Side-chain changes in a helical minibinder against a PepSY domain

The starting design is a 73-residue minibinder whose first and third helices lie across the strands of its target, a PepSY domain-containing protein from Chloroflexota (the sequence may represent a single domain). All structures and binding effects described here are computed, not measured.

Target: MSELDPQYISKAKETVHEKFPEMAGTEPTVSTRKAHSKGGAGIETLYVLTFQADISLQDGGRLMRAVRVTMDQTGEIIKIISSK

Starting design: SLYEIAQALFQILLELLDEPEPNIKEIKRIFKIFKDYEKKYVKSPRAKRSHIENLEGQDAALQEEIKFLKKNQ

Predicted starting complex, target first:
């Protein structure tokens, strides 16, 4: 499987938009990463979904924010890292 | 503009994090430059507090990213 199933992208979007309201309406970019499996027998593909947004402040300033979700090929969310 | 430069550096950081073999030293170098431009972008003393807090969150997030990358190497 060379491409992440769209249903897993939708799952990540729902999770990110719920936990990080500032990301509402954003679409992720998807990249891949190779990782050694826990059993040490092989290399597995992980997917990193990056959500980013600019946040407008009342003072007129802008902030850059990103949320990065790491998923395996079964759609399990392994890690969420937020710049917030 | 200074914000556009900071924005480009932020995008470079995201791309560096996604490299098949991420270069942690380069990530740290670019983040330092990003911080310098982000600080220059802030024009009012009142806005400075929000931007400092945001940079601290970005720094913490970057440290988590680096930790995760090292765990996978």

On the binder's first helix, Phe10 rests against target Met64 and Ala66, Leu14 meets target Thr50, and Asp18 forms a salt bridge with target Arg68. On the third, Gln58 hydrogen-bonds to the backbone of target Met64 and Ser83, while Glu65 also pairs with target Arg68. Each round mutates one binder residue in the reference, the best design so far.

The first round tests F68L, on the third helix, where Phe68 lies against target Thr70 and Lys79. Per the model, binding moves sharply upward, and the variant becomes the reference. Leu68 keeps only the Lys79 contact. Elsewhere, binder Pro20 gains a backbone hydrogen bond with target Lys34, Gln11 settles against target Met64, and Tyr3 trades its contacts, including a hydrogen bond to target Asp54, for a bond to the backbone of target Arg62. The smaller side chain may let the whole binder seat differently.

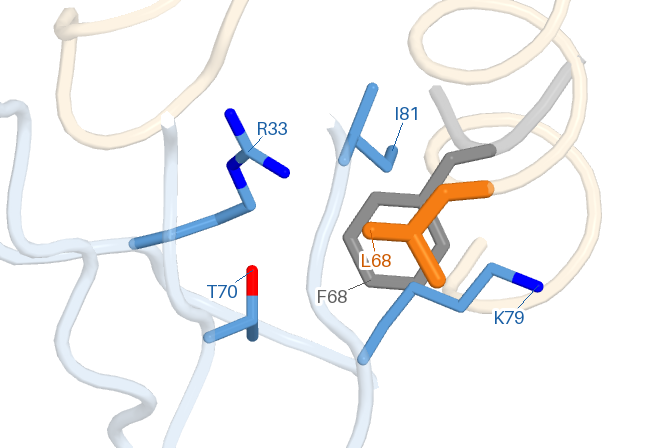
F68L beside target Arg33, Thr70, Lys79 and Ile81, with the old side chain gray, the new one orange and target residues blue. In every panel, a dashed line is a polar contact in that particular model; the discussion ignores those that don't recur across predictions.

E64D shortens a glutamate on the same helix that leans on target Ile81. The mutation is predicted to be detrimental to binding and is dropped. Asp64 still touches Ile81, so the contacts do not explain the loss, although aspartate's weaker preference for helices may contribute.

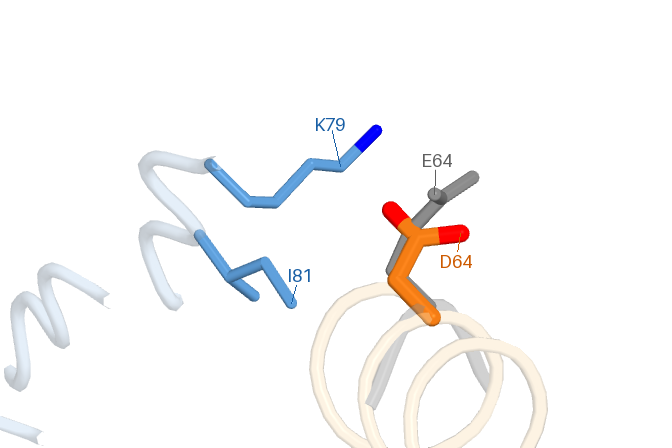
E64D with target Lys79 and Ile81.

L14Y alters the first helix, where Leu14 now only grazes target Gln52, Ala66 and Arg68. Introduced into the reference, it produces a large predicted loss in binding. Tyr14 presses on target Arg68, while binder Gln11 leaves target Met64 and binder Pro20 and Glu21 lose hold of target Lys34. The ring probably fits poorly in the space leucine occupies, displacing the nearby loop.

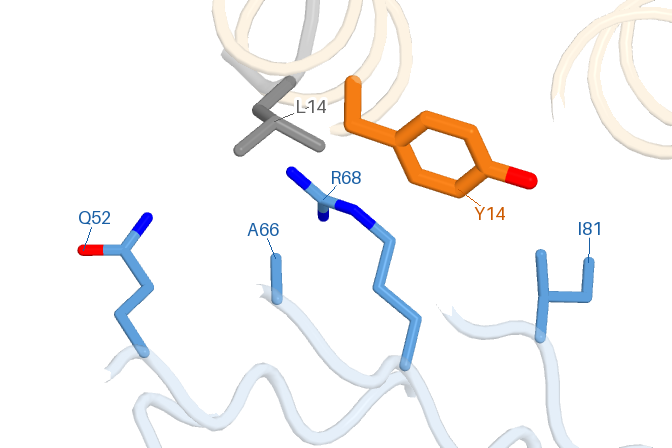
L14Y with target Gln52, Ala66, Arg68 and Ile81.

L17A trims a first-helix residue whose backbone hydrogen-bonds to target Arg33. In silico, affinity declines steeply, and the variant has no reliable placement on the target. Alanine could make the same backbone bond, so the larger hydrophobic side chain presumably supports the local structure that presents it.

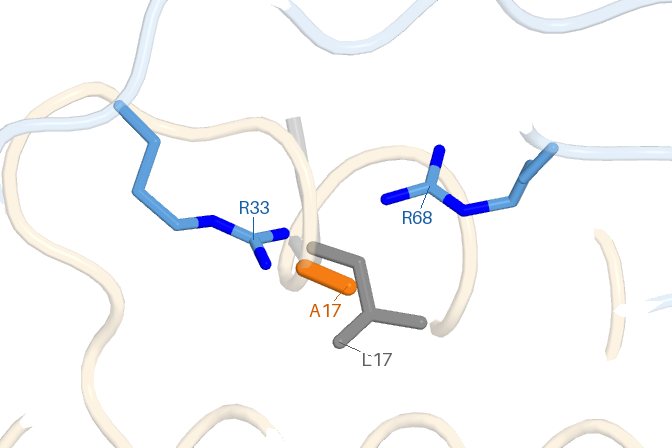
L17A, laid onto the reference pose, with target Arg33 and Arg68.

L14V puts a shorter, beta-branched residue in place of the leucine skimming target Gln52, Ala66 and Arg68. Modelled binding falls far below the reference, and no dependable binding mode emerges. Since both a larger and a smaller residue fare poorly, leucine's particular shape seems to matter.

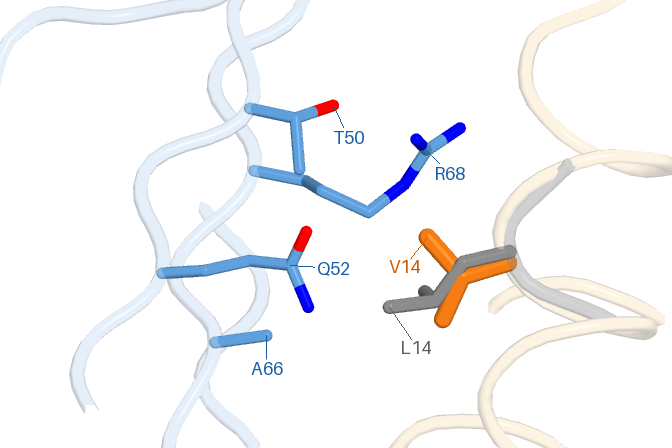
L14V, superimposed on the reference pose, with target Thr50, Gln52, Ala66 and Arg68.

N72Q lengthens a residue at the end of the third helix that touches target Ala35 and pairs, backbone to backbone, with target His36. The mutation is predicted to be beneficial, and the reference becomes F68L+N72Q. Gln72 retains those contacts, adds a hydrogen bond to target Arg33 and reaches target Leu46, although binder Gln11 slips off target Met64. The extra methylene likely brings the amide within range of the arginine while supplying more packing surface.

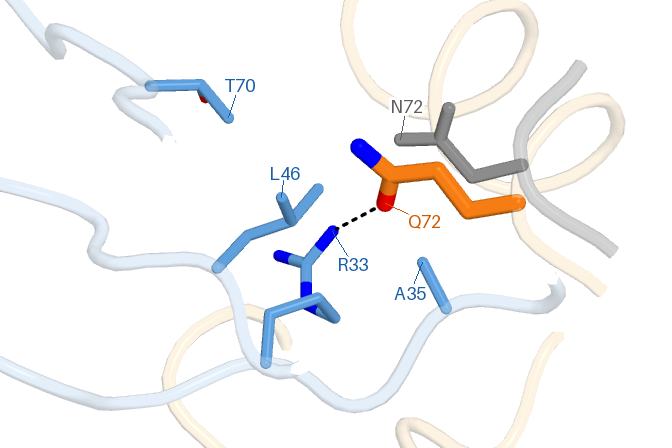
N72Q with target Arg33, Ala35, Leu46 and Thr70.

K71E reverses the charge of the neighbouring lysine, which has no lasting contact with the target. It produces no net change in predicted binding, and the reference stands. Glu71 is equally unengaged, which probably makes its charge unimportant.

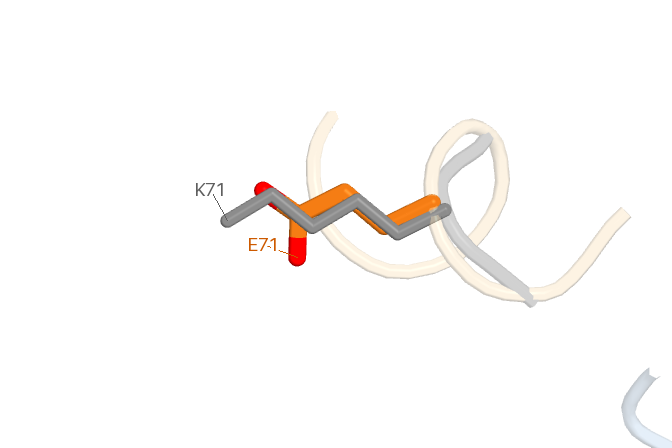
K71E, with no target residue near enough to draw.

R46S replaces a binder loop arginine that also lacks a persistent partner on the target. The variant's computed affinity is on par with the reference, so Arg46 stays. Serine finds no partner either, suggesting that this side chain lies outside the interface.

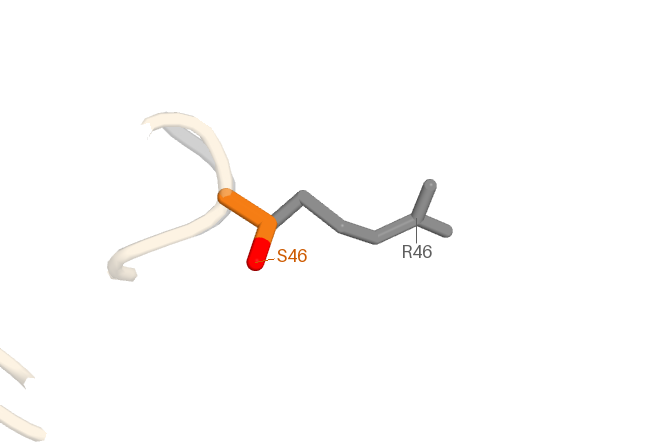
R46S, with no target residue in drawing range.

E19Q removes the charge from a glutamate in the loop after the first helix, which brushes target Thr32 and Arg33. Per the model, binding moves neither up nor down, and Glu19 is kept. Glutamine makes the same faint contacts, so the negative charge appears dispensable.

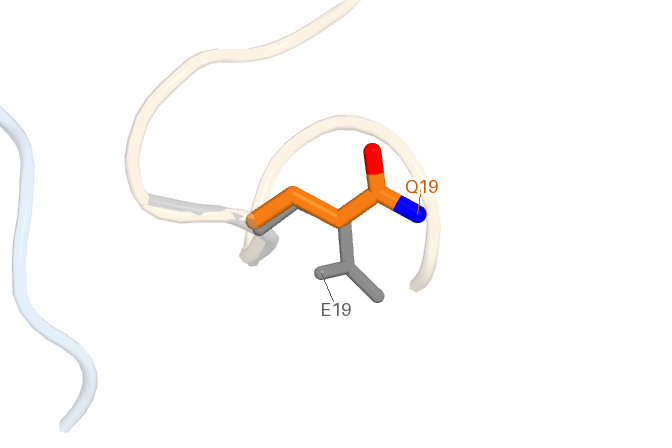
E19Q, with no target residue close enough to show.

E19M exchanges that same lightly engaged glutamate for a hydrophobic residue. This is predicted to be strongly detrimental. Met19 skims only target Thr32, and the surrounding binder residues lose hydrogen bonds: Leu17 to target Arg33, Asp18 to target Ser31, and Pro20 to target Lys34. Given that glutamine is tolerated, a polar side chain may be needed to keep this loop in register with the target strand.

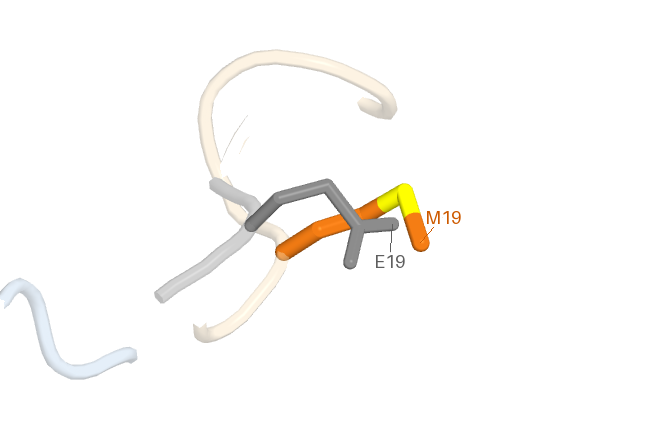
E19M, with no target residue within drawing distance.

L14N places an amide where leucine lightly meets target Gln52, Ala66 and Arg68. It produces a large loss in modelled binding, and the complex cannot be predicted with confidence. Asparagine resembles leucine in outline but is polar and less suited to helices. Together with tyrosine and valine, it suggests that this position needs both hydrophobicity and a close fit.

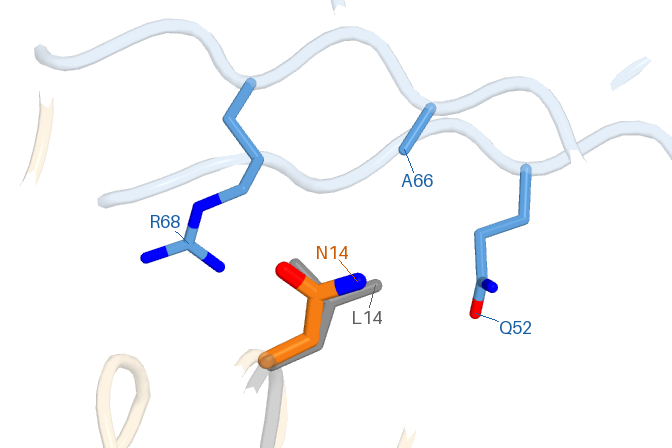
L14N, overlaid on the reference pose, with target Gln52, Ala66 and Arg68.

Y3F removes the hydroxyl of Tyr3, which sits early in the first helix, lying against target Arg62 and hydrogen-bonding to its backbone. In silico, affinity matches the reference, which is retained. Phe3 only brushes target Arg62 and Leu63, but binder Lys48 gains a salt bridge with target Asp59, and binder Asn54 bonds to the backbone of target Met64. These gains may offset the lost bond.

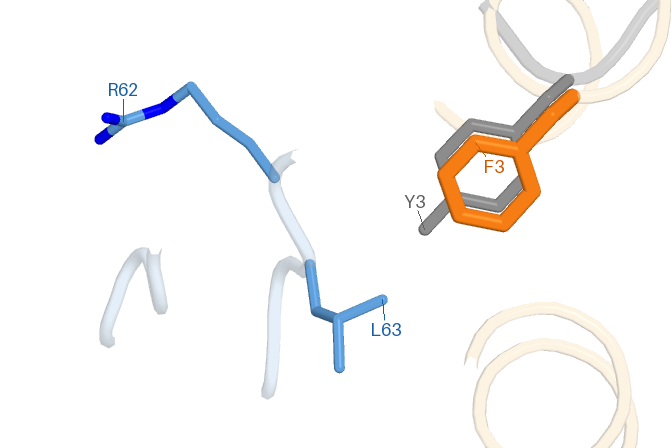
Y3F with target Arg62 and Leu63.

Y3K replaces the same ring, resting on target Arg62, with a flexible cation. Predicted binding stays level, and the mutation is not adopted. Lys3 keeps the bond to the Arg62 backbone. Binder Lys48 again pairs with target Asp59, and binder His51 meets target Leu57 and Leu63, while binder Gln58 loses its backbone bond with target Ser83. This end of the interface seems able to rearrange at little cost.

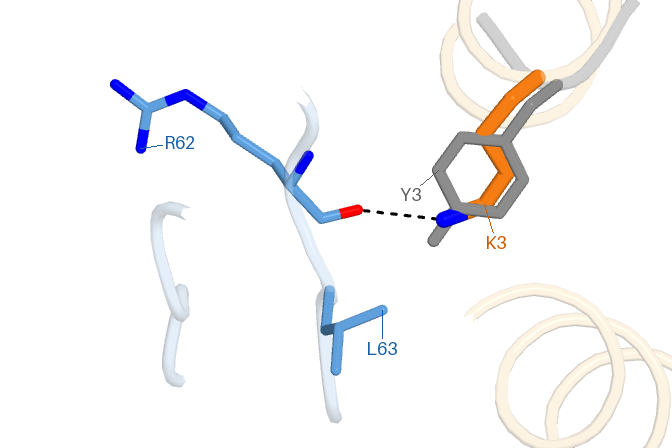
Y3K with target Arg62 and Leu63.

E21D shortens a loop glutamate that lies against target Lys34. It is predicted to be severely detrimental, leaving no trustworthy docked arrangement. The charge is unchanged, so the likely cause is lost reach or an altered loop conformation.

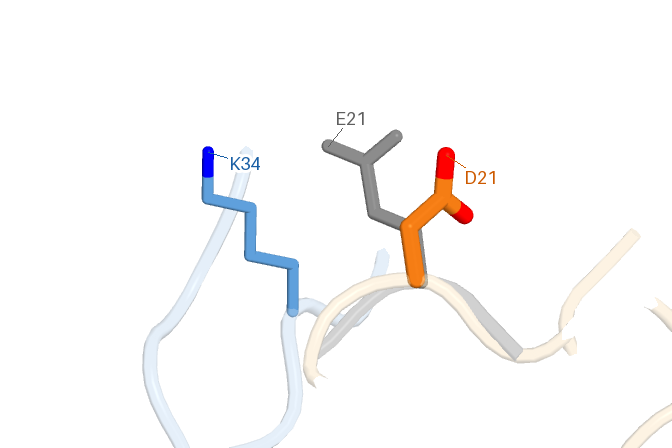
E21D, placed on the reference pose, with target Lys34.

E15N changes a first-helix glutamate that does not consistently touch the target. It produces no net change in computed binding and is set aside. Asn15 likewise stays clear of the target, which probably explains the tolerance.

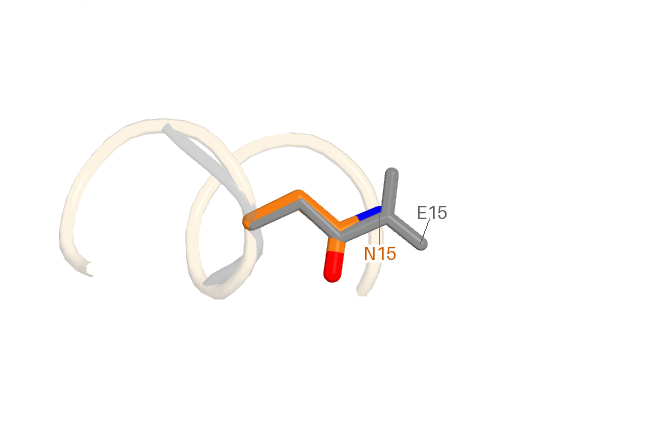
E15N, with no target residue sufficiently close to draw.

L17M substitutes methionine for the leucine whose backbone bonds to target Arg33. Predicted affinity is on par with the reference, and leucine remains. Met17 preserves the bond, and binder Lys48 gains contact with target Gly61. Set against alanine, this suggests that hydrophobic bulk matters here more than exact shape.

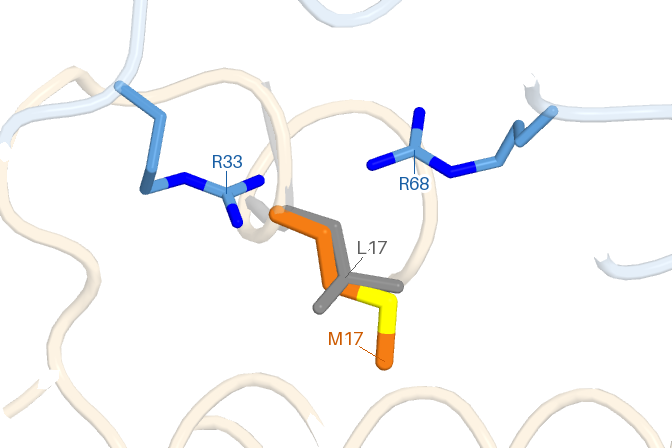
L17M with target Arg33 and Arg68.

The best design overall is F68L+N72Q, which is predicted to bind far better than the starting design and has a confidently modelled interface.

Final design: SLYEIAQALFQILLELLDEPEPNIKEIKRIFKIFKDYEKKYVKSPRAKRSHIENLEGQDAALQEEIKLLKKQQ

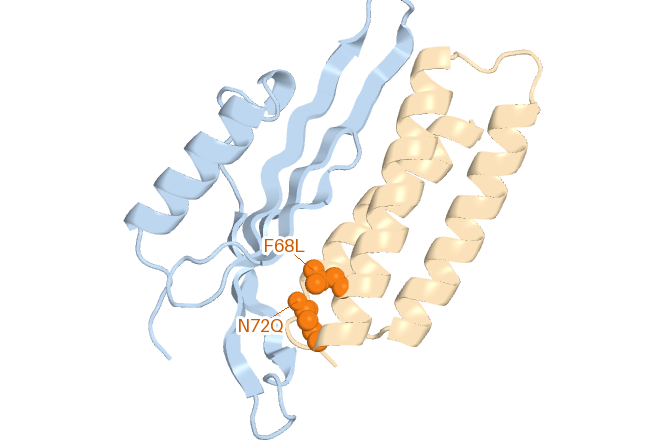
The final complex, with the target pale blue, the binder pale orange and the side chains that differ from the start as orange spheres.

Against this target, the predictions favor a binder that holds the strand from target Ser31 to His36 with both the loop after its first helix and the tip of its third. On the binder, that means leucine at 14, leucine or methionine at 17, glutamate or glutamine at 19, glutamate at 21, and glutamine at 72 to reach target Arg33 and Leu46. They also favor leucine over phenylalanine at 68, beside target Lys79, and glutamate at 64, against target Ile81. Binder Phe10, Asp18, Gln58 and Glu65 keep their contacts from start to finish, though none is tested by mutation, while positions 3, 15, 46 and 71 accept the substitutions tried. The changes to avoid, by these predictions, are aromatic, beta-branched or polar residues at 14, alanine at 17, methionine at 19, and shortening to aspartate at 21 or 64.